Biochemist: The target is an archaeal archease, possibly just one domain of it, and the binder is a 77-residue minibinder.

Target sequence: MERFRFFDHTADVGVEAYGSTLPQAFENAGAALFELITDTSKVRPALNREIEVEGEDLANLLYRWIESLVVIHDSERLVLSEFHVDLDEANLRLKALVAGEKFNPSVHEPRMVVKAMTYHLLNIEKEGQLYKLTFVVDI

Starting binder: QSVEEQVAEWARERDGESSAERAERALRSFPPGMPDEEAAEALERRADLYERFGDRRNAEAFRRLAREQAERARRSQ

A model of the two together, with the target as the first chain:
């Protein structure tokens, strides 16, 4: 009978981001997202954007943080290289100032197309004094 | 493959998905068993993000799908 078959499968990429503080881990998660997209060392912090999100728990807050960055990239064609996160853990609120510039193929290497933030493997844990954030994006 | 060809391919991958398809992809990425009411709220928040950053087509598509999930939730009561 059939020896094999092929099926459609969504490509994805997993990220682990670390920080000695939770805000730093969130900043590094944002940086990791944009390293998937381009070489951020070539991205000038010329334009600023403010982000405010709330979560139902810390993992949901991480989801909404990365989701916001994907939407900014998708809507404005911005690539980002600077991330400053203020985190109100008690109220599960995040405020951020991010900076970057419009995608310019003369300067910015096109790497991956990030299509969506997902809930797959979404996790936050603390190992000793180190925070580890895990998330997966569709590409 | 030249840089210009890479950029063109990158743009085609992003533009090859309609706003409606993008909204459906987001819905499929939600945890299995998420209540329709919660899915509607998540889609509406995404629509608000798109609108904040000037992306009316995506905002409209996400808001439309959110309304569909909200109506499913009401019919299931």

What does the site look like?

Structural biologist: One side is a target helix carrying Arg64, Glu67, Val71 and Asp74. Beside it lie a largely nonpolar loop patch of Phe103, Pro105, Pro110 and Val113, and a stretch from Lys115 to Tyr119. The binder's third helix lies against the target helix, its first covers the patch, and its second meets the stretch. All structures here are predictions, and each change in binding reflects a model's assessment of that variant's interface rather than a measurement.

Biochemist: What does E41R do, in the binder's third helix?

Structural biologist: It is computed to be favorable, and this mutant becomes the parent sequence. Neither side chain touches the target consistently, so direct contacts don't explain it. Elsewhere, the binder's Met34 settles against the target's Tyr119.

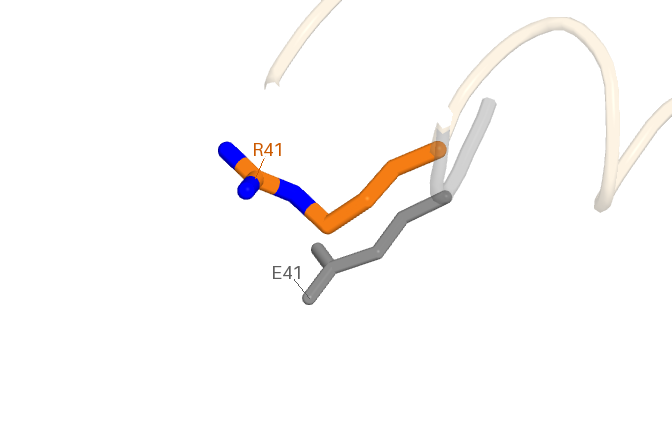
E41R, with the old side chain gray and the new one orange; target residues, blue in the close-ups, are too distant to appear here. Each close-up shows one of several predicted models, with close polar atoms joined by dashes; only those that persist from model to model count as bonds in the text.

Biochemist: And L49I, in the same helix?

Structural biologist: That is computed to be strongly unfavorable. Leu49 rests on the target's Glu67 and Val71, whereas the mutant has no reliable docked position. Isoleucine branches nearer the backbone, which may spoil a close fit.

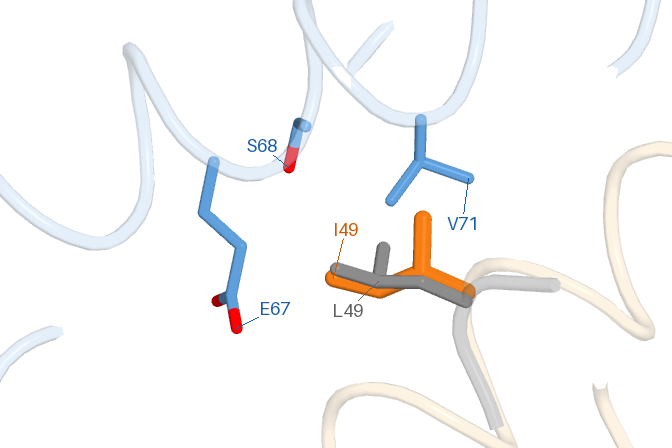
L49I with the target's Glu67, Ser68 and Val71.

Biochemist: What about R14Q, in the first helix?

Structural biologist: It is computed to be about neutral, so the parent sequence stays. Gln14 still touches the target's Val113, but gives up arginine's salt bridge and backbone hydrogen bond to Asp74. It also removes a positive charge near the target's Arg77, and these effects may cancel.

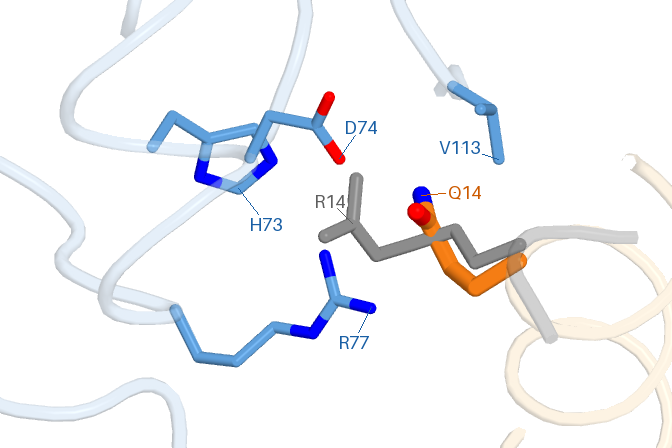
R14Q with the target's His73, Asp74, Arg77 and Val113.

Biochemist: Suppose Q6Y is paired with R14G?

Structural biologist: The pair is computed to be unfavorable. Where Gln6 only grazes the target's Pro110, Tyr6 lies on Val113 and hydrogen-bonds to Lys115. Gly14 loses the contacts with the target's Asp74 and Val113, and glycine tends to destabilize helices, though neither substitution is tested alone.

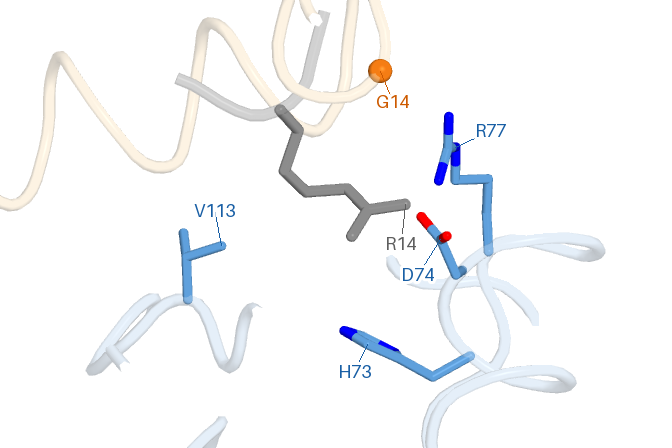
R14G with the target's His73, Asp74, Arg77 and Val113.

Biochemist: How does D55Y fare, in the loop after the third helix?

Structural biologist: The computed effect is very unfavorable. Asp55 hydrogen-bonds to the target's Ser75, and with tyrosine the model cannot place the binder with confidence. A bulky ring may not fit where a short polar group does.

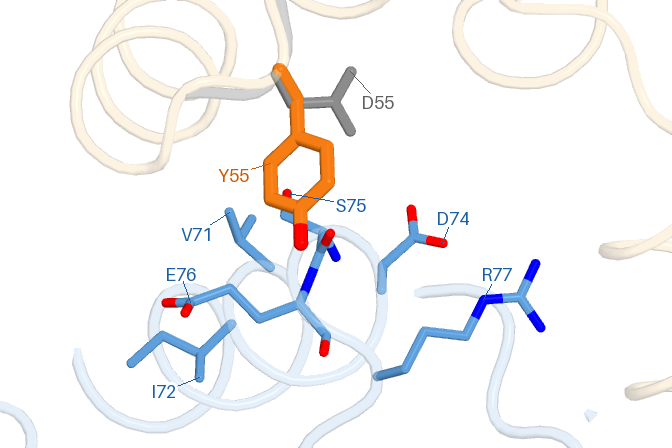
D55Y laid onto the earlier pose, with the target's Asp74, Ser75 and Glu76.

Biochemist: What happens with R45Y, in the third helix?

Structural biologist: This substitution is computed to be favorable and joins the parent sequence. Arg45 lies against the target's Arg64, putting two positive charges together. Tyr45 keeps that packing without the charge, which probably relieves repulsion.

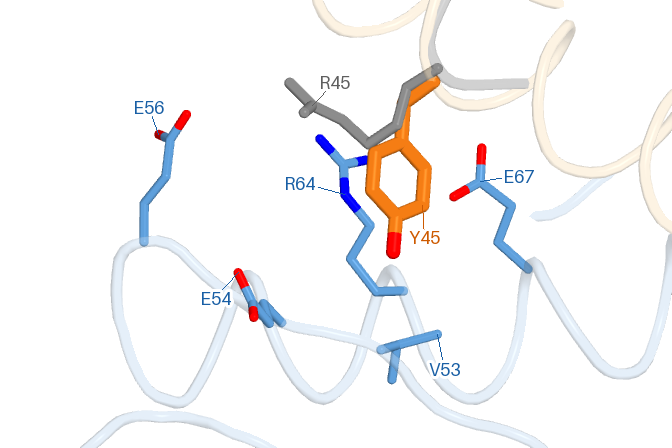
R45Y with the target's Glu54, Glu56, Arg64 and Glu67.

Biochemist: And Q6F together with F53V?

Structural biologist: They are computed to be favorable, and both are carried forward. Gln6 has no lasting contact, while Phe6 spreads over the target's Phe103, Pro105, Pro110, Met112 and Val113, a natural surface for a nonpolar ring. In the third helix, Val53 trades phenylalanine's contact with the target's Ile72 for Val71 and Glu76. Either substitution could account for the gain.

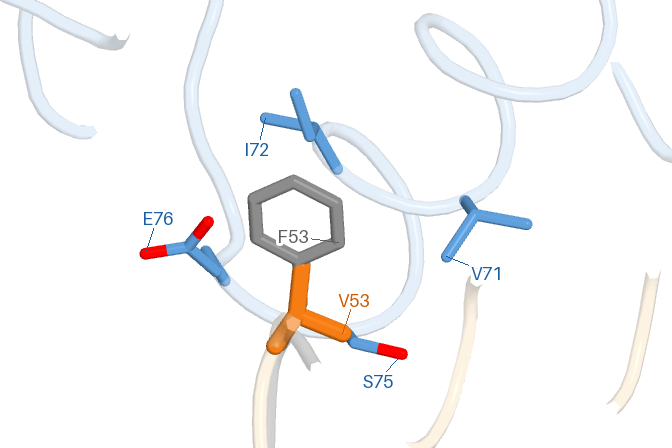
F53V with the target's Val71, Ile72 and Glu76.

Biochemist: What if W10Y, in the first helix, accompanies V53F?

Structural biologist: That mutant is computed to be unfavorable. Tyr10 keeps tryptophan's contacts with the target's Phe103 and Val113 but exchanges Arg77 for Pro110, and Phe53 returns to Ile72. The binder's Phe6 also loses the target's Phe103 and Val113, so the patch may be less well covered.

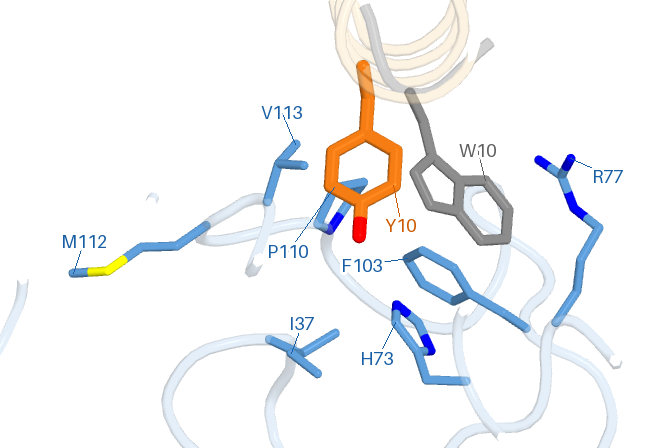
W10Y with the target's Arg77, Phe103, Pro110 and Val113.

Biochemist: How about F6Y, R14Y and, in the second helix, R22K?

Structural biologist: Together they are computed to be favorable, giving a new parent sequence. Tyr6 covers less than phenylalanine but hydrogen-bonds to the backbone of the target's Pro110. Tyr14 gives up the Asp74 salt bridge, packs against the target's His73, Arg77, Phe103 and Val113, and hydrogen-bonds to the His73 backbone. Lys22 forms a salt bridge with Asp74, which Arg22 only brushes, and the binder's Asp15 pairs with Arg77. The charges look better matched, but no single substitution can take the credit.

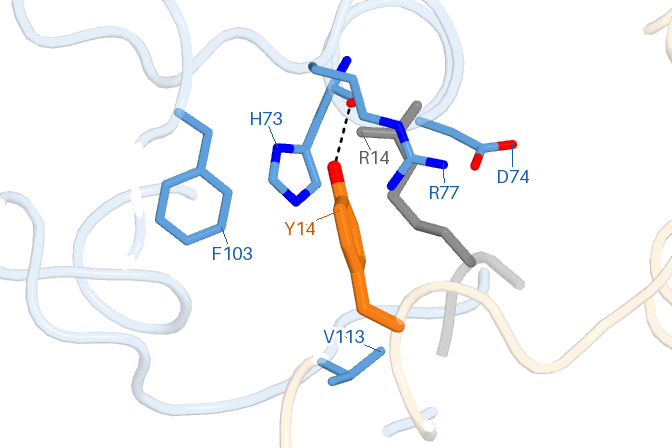
R14Y, the old binder laid onto the new pose, with the target's His73, Asp74, Arg77, Phe103 and Val113.

Biochemist: What of E13R in the first helix with R52P in the third?

Structural biologist: The combination is computed to be strongly unfavorable. Glu13 forms a salt bridge with the target's Lys115; Arg13 puts a like charge there, although it reaches the Ile139 backbone. Pro52 loses arginine's hydrogen bond to the backbone of the target's Glu52 and may distort the helix.

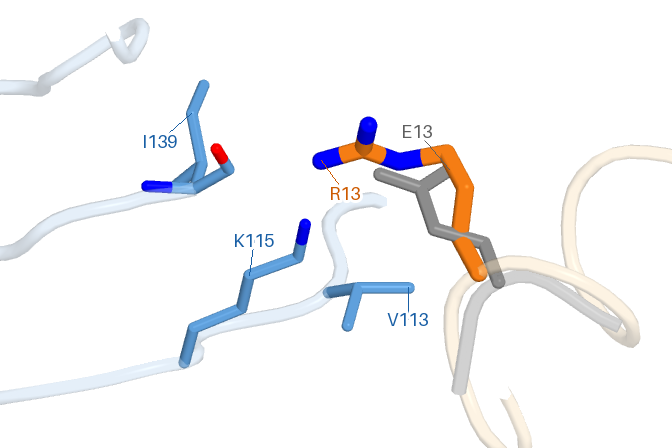
E13R with the target's Val113, Lys115 and Ile139.

Biochemist: And R52M by itself?

Structural biologist: It too is computed to be highly unfavorable, and no dependable complex emerges. Methionine suits a helix but cannot donate a side-chain hydrogen bond to the target's Glu52 backbone, suggesting that arginine's polar tip matters.

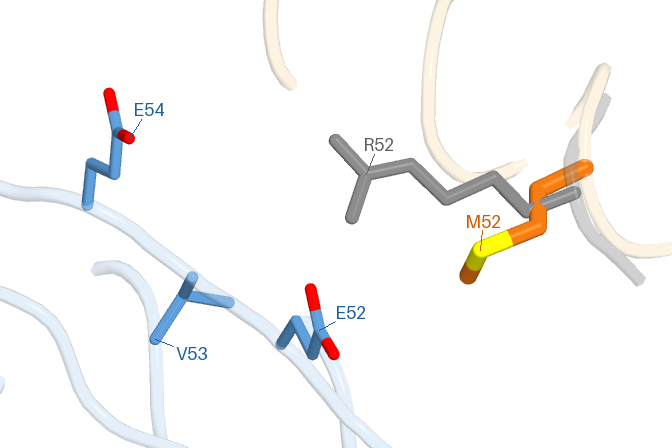
R52M with the target's Glu52, Val53 and Glu54.

Biochemist: What does R25M do, in the second helix?

Structural biologist: The change is computed to be unfavorable. Arg25 packs against the target's Lys115 and Ala116 and forms a salt bridge with Asp138, while Met25 only skims Lys115. Those contacts apparently outweigh the like charge on Lys115.

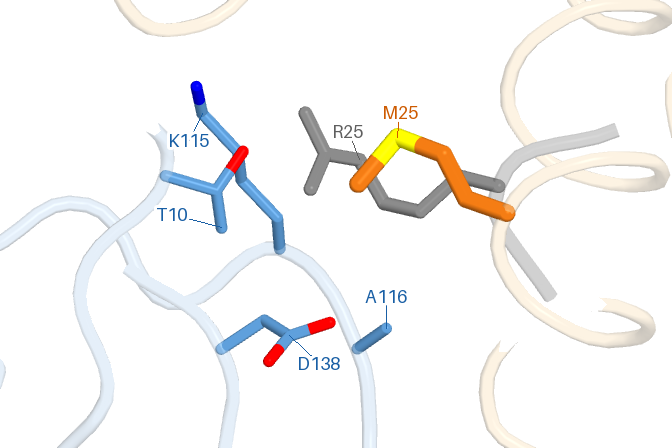
R25M with the target's Lys115, Ala116 and Asp138.

Biochemist: And E13F?

Structural biologist: This one is computed to be unfavorable. Phe13 packs against the target's Val113 and Lys115 but cannot form the salt bridge, and the binder's Tyr6 and Tyr14 lose their bonds to the Pro110 and His73 backbones. As with arginine here, the missing negative charge may matter.

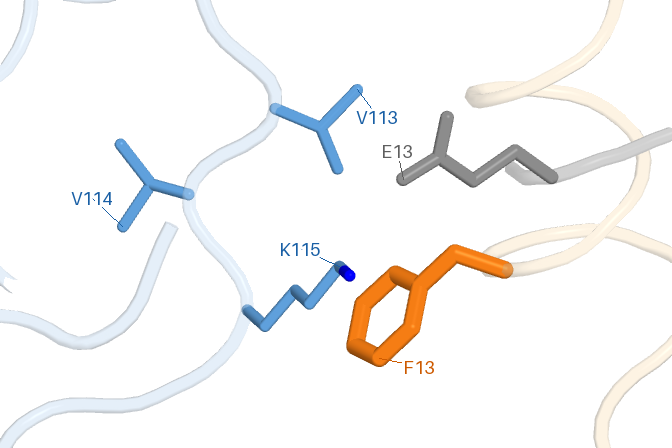
E13F, the old binder laid onto the new pose, with the target's Val113, Val114 and Lys115.

Biochemist: What about Y14L, F30L and Y45R together?

Structural biologist: The computed result is strongly unfavorable. Leu14 keeps only the target's Arg77, and Leu30, in the loop after the second helix, still meets Tyr119. Arg45 restores the like charge beside the target's Arg64 and loses the hydrogen bonds that Tyr45 makes to Glu54 in this parent sequence. The loss may be shared among them.

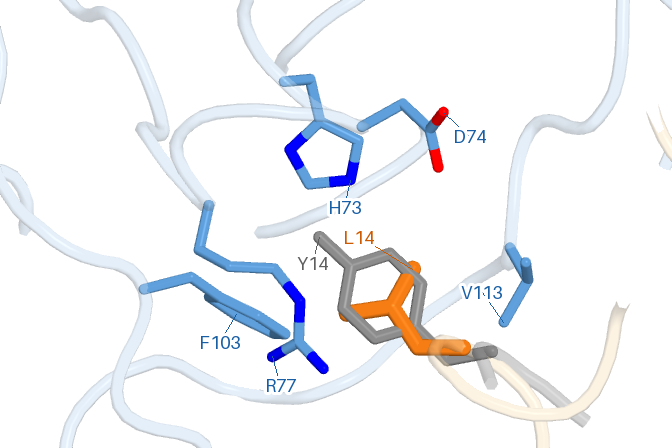
Y14L with the target's His73, Arg77, Phe103 and Val113.

Biochemist: How does R25Q compare with the parent sequence?

Structural biologist: It is computed to be unfavorable. Gln25 hydrogen-bonds to the target's Asp138, but that seems a poor substitute for a salt bridge plus packing against Lys115 and Ala116.

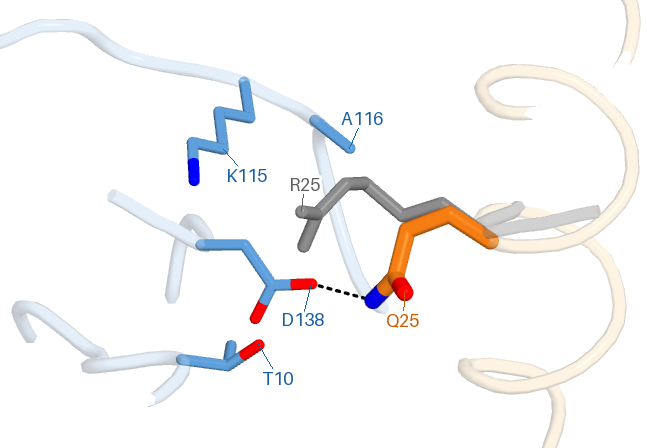
R25Q with the target's Lys115, Ala116 and Asp138.

Biochemist: And R25E?

Structural biologist: Reversing the charge is also computed to be unfavorable. Glutamate could in principle pair with the target's Lys115, yet it finds no lasting partner, perhaps because Asp138 repels it.

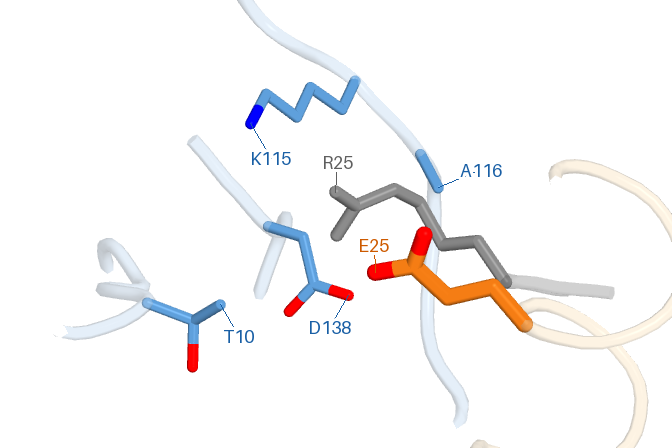
R25E with the target's Lys115, Ala116 and Asp138.

Biochemist: What happens with F30W and D55P, both in loops?

Structural biologist: They are computed to be very unfavorable, leaving the binder's placement uncertain. In the parent sequence, Phe30 rests on the target's Tyr119 and Asp55 bonds to Ser75. Proline, like tyrosine earlier, removes that carboxylate, but the larger Trp30 may contribute too.

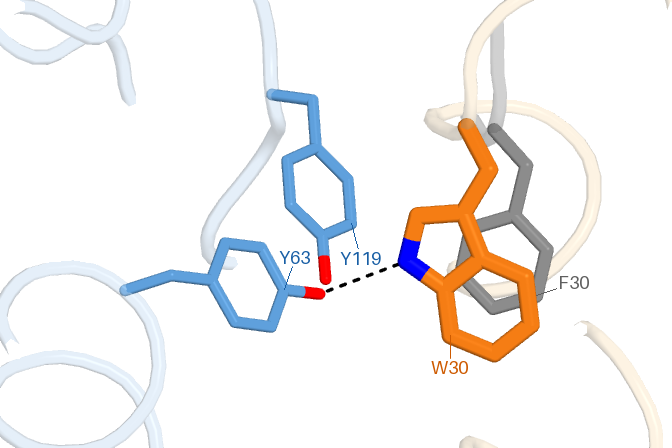
F30W with the target's Tyr63 and Tyr119.

Biochemist: And R25S with Y50E and V53I?

Structural biologist: This mutant is computed to be strongly unfavorable, and the binder shifts on the target. Ser25 loses arginine's contacts. Tyr50, in the third helix, packs on the target's Val71 and hydrogen-bonds to Asp74; Glu50 hardly reaches Val71 and brings negative charge to an acidic surface. Ile53 touches the target's Val71 and Ile72 instead of Glu76.

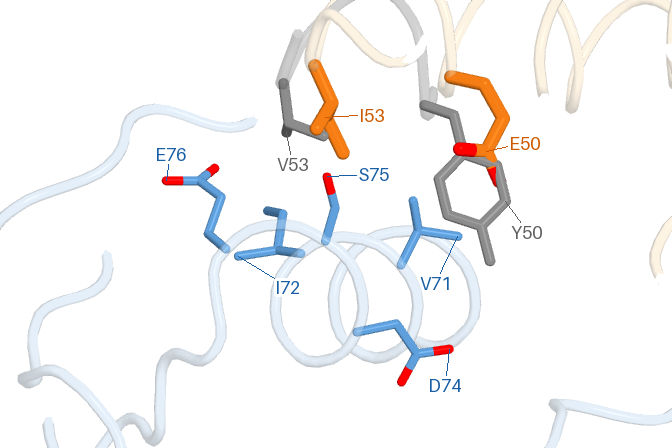
V53I and Y50E with the target's Val71, Ile72, Asp74 and Glu76.

Biochemist: What about Y14E, F30W and Y45D?

Structural biologist: The set is computed to be highly unfavorable. Glu14 loses all of tyrosine's contacts, and Asp45 stays against the target's Arg64 but no longer bonds to Glu54. Trp30 keeps the target's Tyr119 and adds a hydrogen bond to Tyr63. Losing both tyrosines is a plausible cause, though unproven.

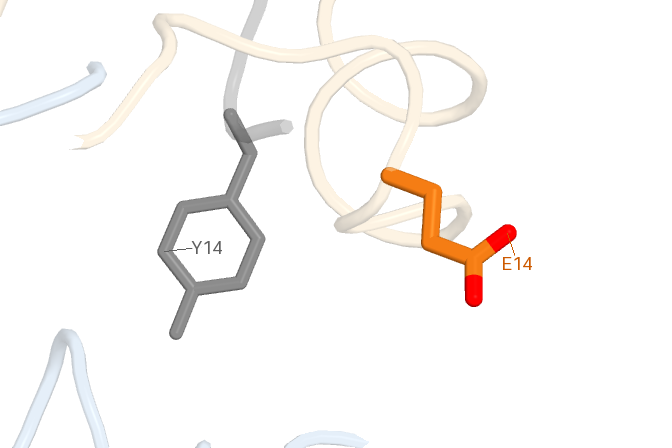
Y14E, the old binder laid onto the new pose, with no target residue near enough to draw.

Biochemist: Which design comes out best overall?

Structural biologist: The one carrying Q6Y, R14Y, R22K, E41R, R45Y and F53V. Its predicted binding is far better than the starting binder's, and the interface is modelled with confidence.

Final binder: QSVEEYVAEWAREYDGESSAEKAERALRSFPPGMPDEEAARALEYRADLYERVGDRRNAEAFRRLAREQAERARRSQ

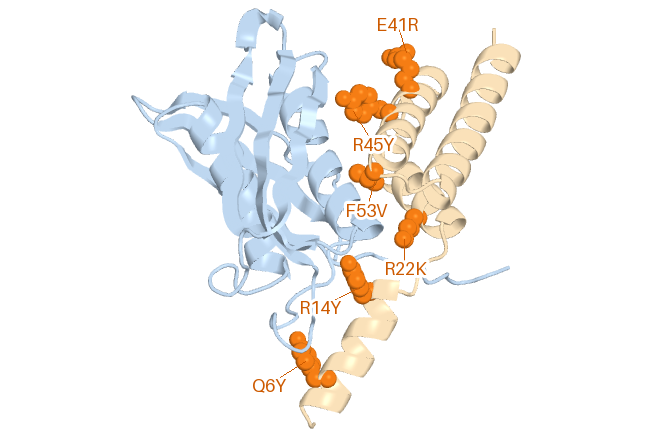
The final complex, with the target pale blue, the binder pale orange and side chains that differ from the start as orange spheres.

Biochemist: So what does this target want from a binder?

Structural biologist: The predictions favor aromatic residues at binder positions 6, 10 and 14 over the target's loop patch, though that evidence comes from combined substitutions. Along the target helix they favor tyrosine at binder position 45 beside Arg64, leucine at 49 and, less certainly, tyrosine at 50 and valine at 53. The binder's Phe30 covers the target's Tyr119.

Around this packing, they favor specific polar partners: the binder's Glu13 for the target's Lys115, Arg25 for Asp138, Arg52 for the Glu52 backbone, Asp55 for Ser75 and possibly Lys22 for Asp74. They also prefer arginine at 41, for unclear reasons. They argue against isoleucine at binder position 49, positive charge at 45, a bulky ring at 55, and nonpolar replacements for the charges at 13, 25 and 52.